# Replacements in a nanobody modelled against a DUF6368 family protein

The target was a DUF6368 family protein from Burkholderiales.

Target sequence: MAGPSCSVLSPRARVSDELVDDLVRLVGHERDGNSFWVRDTRKVGGTYEGERRPFVLFSEPRDEVDLRAMKEALGWAPLQEIGLAAMCNDAKDHRILGEMALWLSEKLSGVVDLCGEIPELDGQAARVAYQAAAGHTAYISVADPEELRAWLASAAFRMVK

Starting nanobody binder, numbered sequentially: QVQLQESGGGLVQAGGSLRLSCAASGRTSILKITGWFRQAPGKEREFVAAVFLSDGVTYNADSVKGRFTISRDNAKNTVSLQMNSLKPEDTAVYYCAASSSNKYSEKAVDYWGQGTQVTVSS

Modelled complex:
């Protein structure tokens, strides 16, 4: 991935395709398969309006070890998830990604897997251990909507590339 | 700022049923998830079931799936746990627990009740 990514995790057994369609419509009305473009995040509570920015929806099944680690940290296993990735790595792409992830997580009563560790969130957001390549332990940060909102407002804000 | 009061515990024969209730009072509007944990003698406290208060989505531990049903009544600020087909291994102190976040691990729970004993005899 050229830019940052995250996954919105939901305890619901089904995530409506209508919710993803609503997101894409609200932010720019342009989609081609799993690719879509963002021009304006204000209708999803964001602050961006400008040139269209390219994003990708993705879905990647989690193995059972990862699901157990998520269940331990969250108290529930994610039954559905929506993956989002920016195709560019500018500061605006990080903000757009965070704003869309926040909106989805609120709609789904879920959390956001930040797809990496954000040390500034230690002690607030959940931190999930997993086995990285070569067998060493790595960590990811998982934020609920209030934690992500606070992170978006931080001067240190970034998503993880 | 939130108080939780359990009721409905007791002694029941294996195969029987009990219904636990949890009444929440205080600043209940901040609560997002309410549910139940349990602790058997000599064991760590474990998750049983939870419900998201906004839309009623529920989540159960595998060990109780199909036997326990959690439900909510937001007008009364109560959450109930219907426990059917009880087994001796369900014997534990059951705690009502609530979170003001979308997380419900033991560390993420903000408010705990005092617990109610459930004993299932063989």
């Amino acid at each position: 991935m050229a830019g940052p990514s995250c996954s919105v995790l939901s305890p619901r057994a089904r995530v409506s395709d209508e919710l993803v369609d609503d997101l894409v419509r609200l932010v720019g009305h342009e989609r081609d398969g799993n690719s879509f473009w963002v021009r304006d995040t204000r209708k999803v509570g964001g602050t961006y309006e400008g040139e269209r920015r390219p994003f990708v929806l993705f879905s990647e099944p989690r193995d059972e070890v990862d699901l157990r680690a998520m269940k331990e940290a969250l108290g529930w296993a994610p039954l559905q998830e929506i993956g989002l990735a920016a195709m560019c790595n500018d500061a605006k792409d990080h903000r757009i990604l965070g704003e869309m992830a926040l909106w989805l997580s609120e709609k789904l009563s879920g959390v956001v897997d930040l797809c990496g560790e954000i040390p500034e969130l230690d002690g607030q957001a959940a931190r999930v251990a997993y086995q990285a390549a070569a067998g060493h332990t790595a960590y990811i940060s998982v934020a609920d909507p209030e934690e992500l909102r606070a992170w978006l407002a931080s001067a240190a804000f970034r998503m993880v590339k | 700022q939130v108080q939780l009061q359990e009721s409905g515990g007791g002694l029941v024969q294996a195969g029987g049923s009990l219904r636990l209730s949890c009444a929440a009072s205080g600043r209940t509007s901040i609560l997002k998830i309410t549910g139940w944990f349990r602790q058997a003698p000599g064991k760590e406290r474990e998750f049983v079931a939870a419900v998201f208060l906004s839309d009623g989505v529920t989540y159960n531990a595998d060990s109780v799936k199909g036997r326990f049903t959690i439900s909510r009544d937001n007008a009364k600020n109560t959450v109930s746990l219907q426990m059917n087909s009880l087994k001796p291994e369900d014997t534990a102190v059951y705690y009502c627990a609530a979170s003001s976040s979308n997380k419900y691990s033991e560390k993420a729970v903000d408010y705990w009740g005092q617990g109610t004993q459930v004993t299932v005899s063989s």

All structures and effects described here are unverified predictions from a structural model, not measurements.

## F52L

The first candidate carried F52L in the binder's CDR2, where F52 had rested against target P11, W76 and S109. With this replacement, predicted affinity slipped, and the starting design remained the baseline. No reliable pose emerged. Leucine is hydrophobic too, but may have lacked the broad, flat face needed against proline and tryptophan rings.

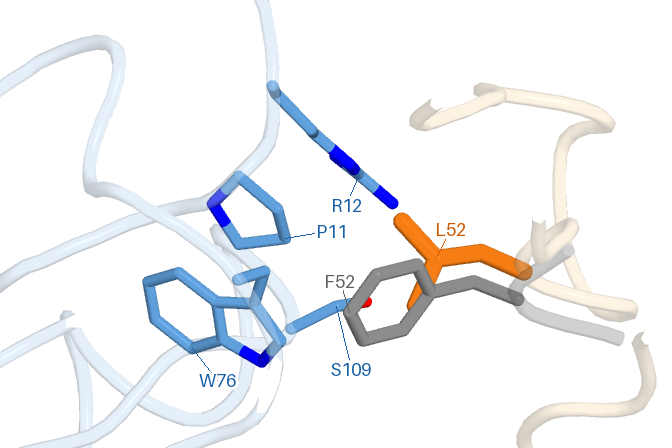
F52L beside target P11, R12, W76 and S109, with the old side chain gray, the new one orange and target residues blue. Throughout, dashed lines are the polar contacts of just the one model drawn; the text counts only contacts that most of the models share.

## Y104F

Binder Y104, in CDR3, had made a main-chain hydrogen bond with the backbone of target L74. Y104F was modelled as probably tighter than the baseline and was carried forward.

The L74 bond survived, while the neighbors adjusted. Binder S101 settled against target D144, the backbone of binder N102 bonded to that same aspartate, and binder K103 exchanged its D144 salt bridge for a hydrogen bond to the target V142 backbone. The hydroxyl seemed dispensable, and the gain may have come from this reseating of the loop.

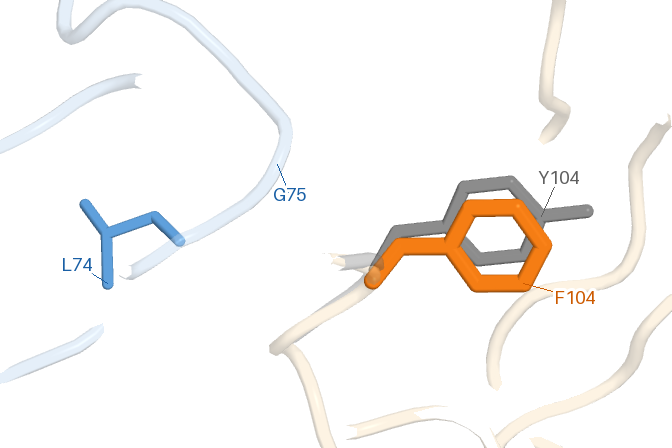
Y104F beside target L74 and G75.

## V57I+S105Q

Binder V57, in CDR2, had leaned on target R12, and binder S105, in CDR3, had hydrogen-bonded to the backbones of target A73 and L74. The predicted effect of V57I+S105Q on binding was strongly unfavorable, and the complex could not be placed with confidence. Both side chains grew, so crowding was plausible, but neither could be singled out.

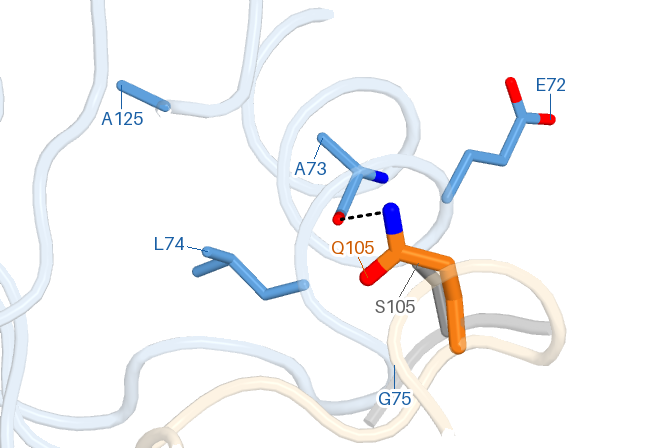
S105Q with target E72, A73, L74, G75 and A125.

## S105N

This candidate changed only the binder serine that bonded to target A73 and L74. After S105N, the binder was predicted to bind more loosely, and the baseline stood.

The asparagine reached the backbones of target E72 and A73, at the end of a helix, but the L74 bond disappeared. Binder S101, N102 and K103 also lost contacts with target D144, S109 and V142, respectively. The amide suited the local backbone, so the cost may have lain in how the surrounding loop accommodated it.

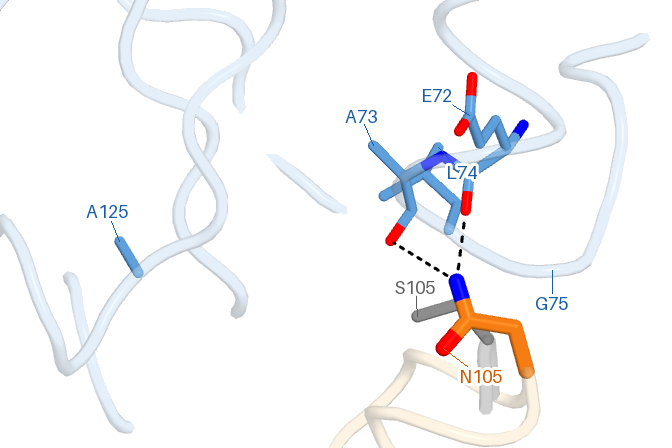
S105N with target E72, A73, L74, G75 and A125.

## K32Y+S101K

Binder K32, in CDR1, had only grazed target D144 and E146, while binder S101 lay against D144. In the model, K32Y+S101K was a sharply affinity-reducing change, with no dependable pose. Offering a lysine to this acidic patch was evidently not enough, although its effect was inseparable from that of removing K32.

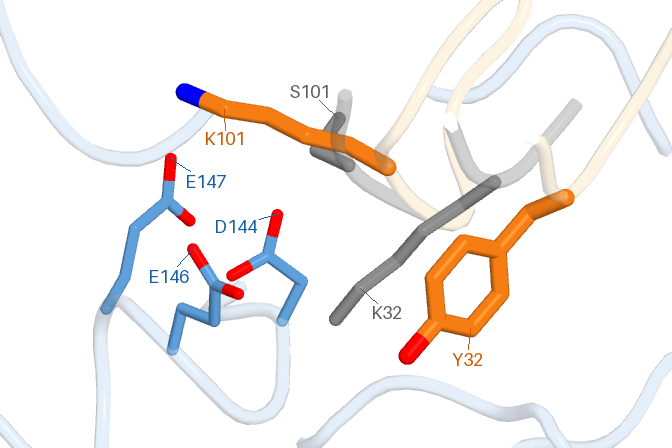
K32Y+S101K near target D144, E146 and E147.

## N102G

Binder N102 sat at the heart of the CDR3 interface. Its backbone bonded to target W76 and D144, and it nestled against target S109 and G110, hydrogen-bonding to the G110 backbone. With N102G, predicted affinity fell steeply, leaving no trustworthy pose. Glycine can still make backbone bonds, so the loss probably reflected the missing side chain, added flexibility, or both.

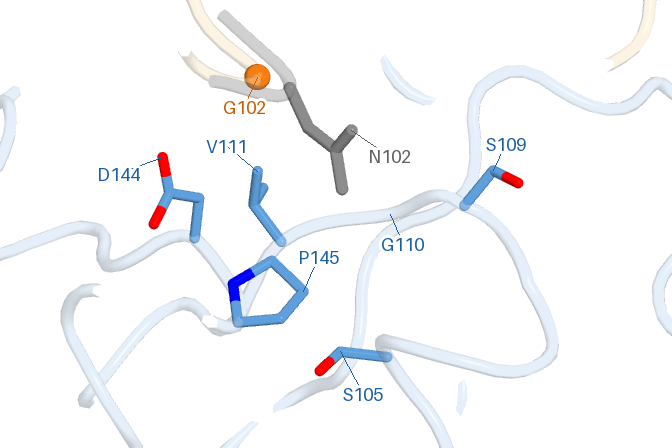
N102G among target S105, S109, G110, V111, D144 and P145.

## D55G+Y59D

In CDR2, binder D55 had formed a salt bridge with target R12. Binder Y59 had covered target G75 and W76 and bonded to the G75 backbone. D55G+Y59D was modelled as far looser than the baseline, and its placement was uncertain. The candidate gave up both a charge pair and an aromatic surface, and either could have mattered.

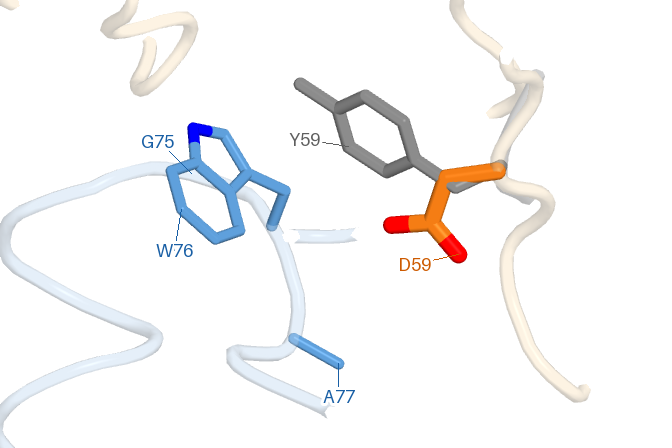
Y59D beside target G75, W76 and A77.

## S101Y

Here the small binder serine against target D144 became a tyrosine. The computed effect of S101Y on binding was unfavorable, so it was not kept. The ring reached target E146 and E147 as well as D144, but more contact brought no benefit. Covering carboxylates without new hydrogen bonds may have cost them favorable interactions with water.

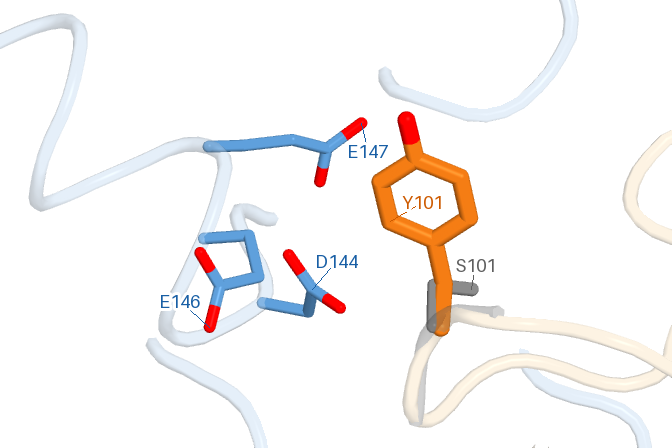
S101Y against target D144, E146 and E147.

## N102R

This candidate put arginine in place of binder N102, which had bonded to target W76, G110 and D144. After N102R, the binder was expected to bind much more loosely, and no convincing pose was found. With glycine also faring badly, the site appeared to need something close to asparagine's size and hydrogen-bonding pattern.

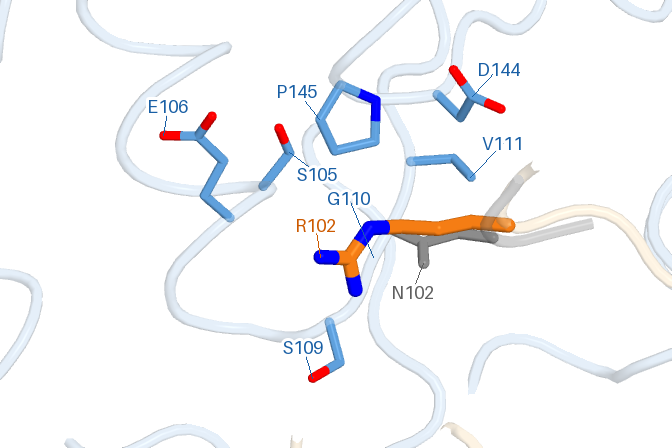
N102R among target S105, E106, S109, G110, V111, D144 and P145.

## S101D+F104L

Binder S101 had touched target D144, and binder F104 had paired its backbone with that of target L74. S101D+F104L was predicted to reduce affinity greatly and gave no reliable pose of its own. An aspartate beside target D144 could have been repelled, or the lost ring could have helped shape CDR3. The pair did not distinguish these explanations.

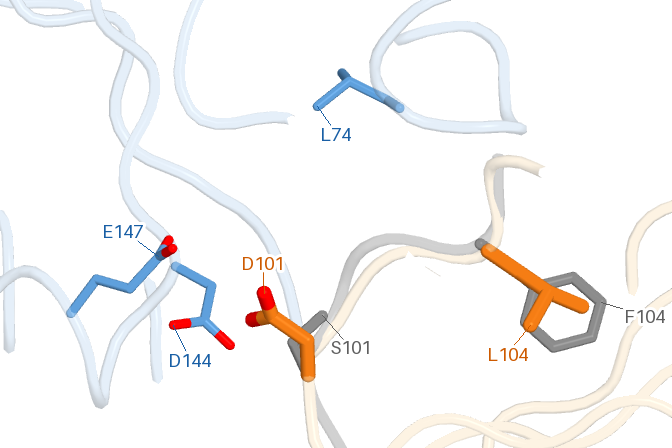
S101D+F104L laid onto the earlier design's pose, with target L74, D144 and E147.

## K103M+S105I

Binder K103 had lain along target L74, A125 and V142, bonding to the backbones of the latter two and forming a salt bridge with target E147. Binder S105 still bonded to target A73 and L74. With K103M+S105I, modelled affinity dropped sharply.

Methionine merely brushed the surrounding target residues, isoleucine sat against target A73 and L74 without hydrogen bonds, and binder V57 came away from target R12. Stripping polar anchors from both positions may have been too much, though their shares were unknown.

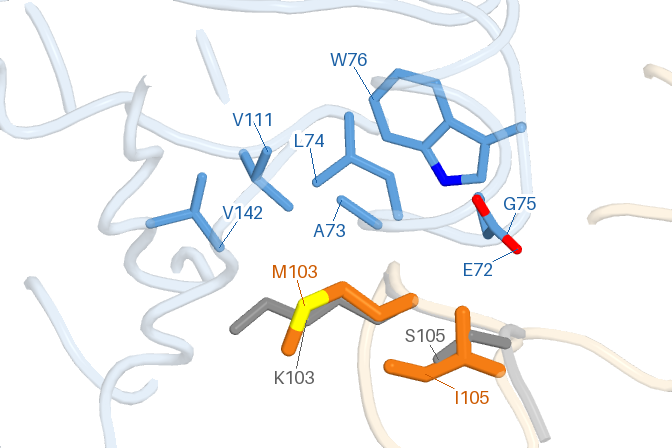
K103M+S105I with target E72, A73, L74, G75, W76, V111 and V142.

## S105V

Valine next replaced binder S105, the partner of the target A73 and L74 backbones. S105V was about level with the baseline in predicted affinity and was not adopted.

Valine made only glancing contact with target K71 through G75, and the binder's S101 and K103 lost their D144 contact and V142 bond, respectively. Serine's hydrogen bonds therefore seemed inessential. The contacts did not explain why valine fared better than asparagine, which had similar losses.

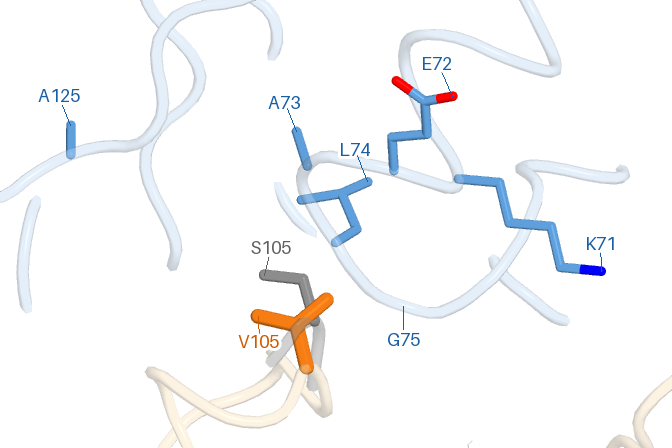
S105V with target K71, E72, A73, L74, G75 and A125.

## K103Y

This candidate altered only binder K103, which had run past target L74, A125 and V142 and paired with target E147. The predicted effect of K103Y on binding was favorable, and it joined Y104F in the baseline.

Tyrosine packed against target L74, V111, A126, V142, D144 and E147, hydrogen-bonding to E147 and the D144 backbone. Binder S101 lost its packing on D144, and binder S105 its bond to target A73. The ring probably filled this partly hydrophobic pocket better than lysine, while the hydroxyl could satisfy its polar edge.

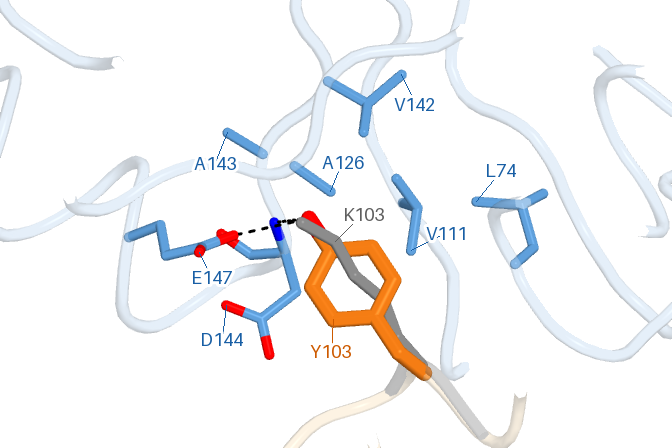
K103Y among target L74, V111, A126, V142, A143, D144 and E147.

## S101I

By now binder S101 made only faint contact with target D144. After S101I, the binder was predicted to bind far more weakly, with no credible pose. So light a contact could not explain the drop. A branched, nonpolar side chain may have distorted the loop or sat poorly beside the acidic patch.

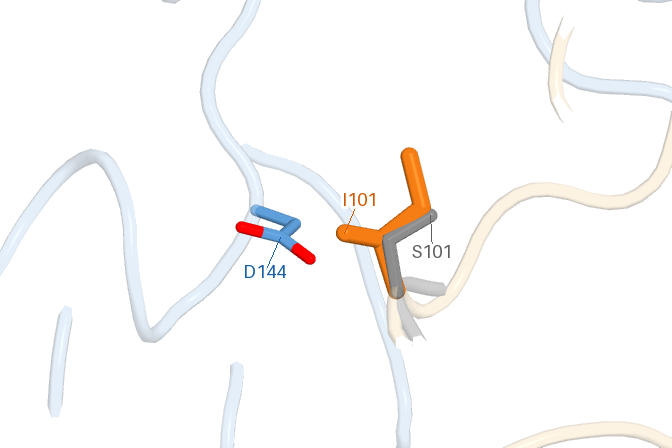
S101I laid onto the earlier design's pose, with target D144.

## S54K+S105N

Binder S54, in CDR2, had hydrogen-bonded to target S109, while binder S105 now only skimmed target E72 through G75. S54K+S105N was predicted to enhance affinity, and both replacements were kept.

The lysine bonded to the backbone of target E106, and the asparagine to those of target E72 and A73. S105N alone had been predicted to weaken binding before K103Y, when serine still had bonds to lose. The gain could thus have come from S54K, from asparagine in its new context, or from both.

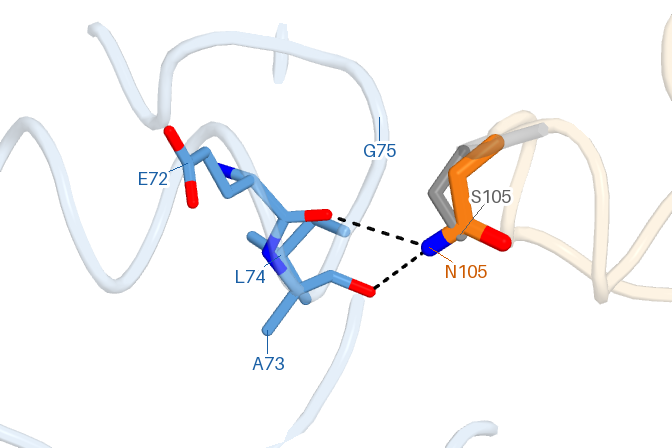
S105N with target E72, A73, L74 and G75.

## What the predictions favored

The best design carried S54K+K103Y+Y104F+S105N. It was predicted to bind far better than the starting nanobody, with moderate confidence in the modelled interface.

Final sequence: QVQLQESGGGLVQAGGSLRLSCAASGRTSILKITGWFRQAPGKEREFVAAVFLKDGVTYNADSVKGRFTISRDNAKNTVSLQMNSLKPEDTAVYYCAASSSNYFNEKAVDYWGQGTQVTVSS

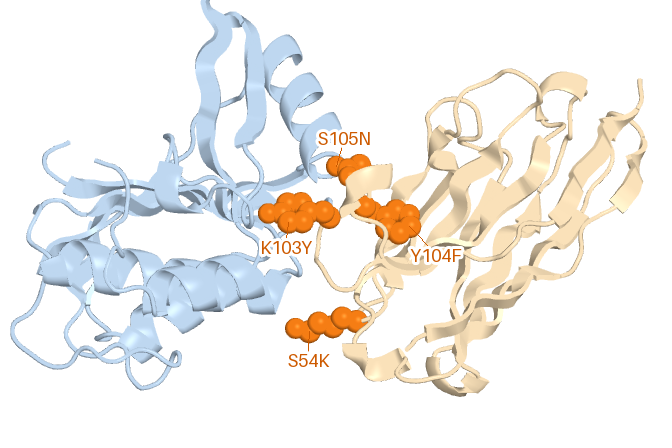
The final complex, with the target pale blue, the binder pale orange and side chains that differ from the start as orange spheres.

In the binder's CDR3, the predictions favored asparagine at 102 beside target G110, tyrosine at 103 between target L74, V111, V142 and E147, and phenylalanine at 104, its backbone paired with target L74. Binder position 105 depended on context: valine was tolerated, and asparagine, bonding to the target E72 and A73 backbones, was kept only alongside K103Y and S54K.

In CDR2, they favored an aromatic F52 against target P11 and W76. The best design also had binder K54 reaching target E106, D55 paired with target R12, V57 on target P11, and Y59 against target K71 and W76, though none of these was tested alone.

The clearest things to avoid were leucine at binder position 52, glycine or arginine at 102, and bulky replacements at 101, where nothing tried improved on serine.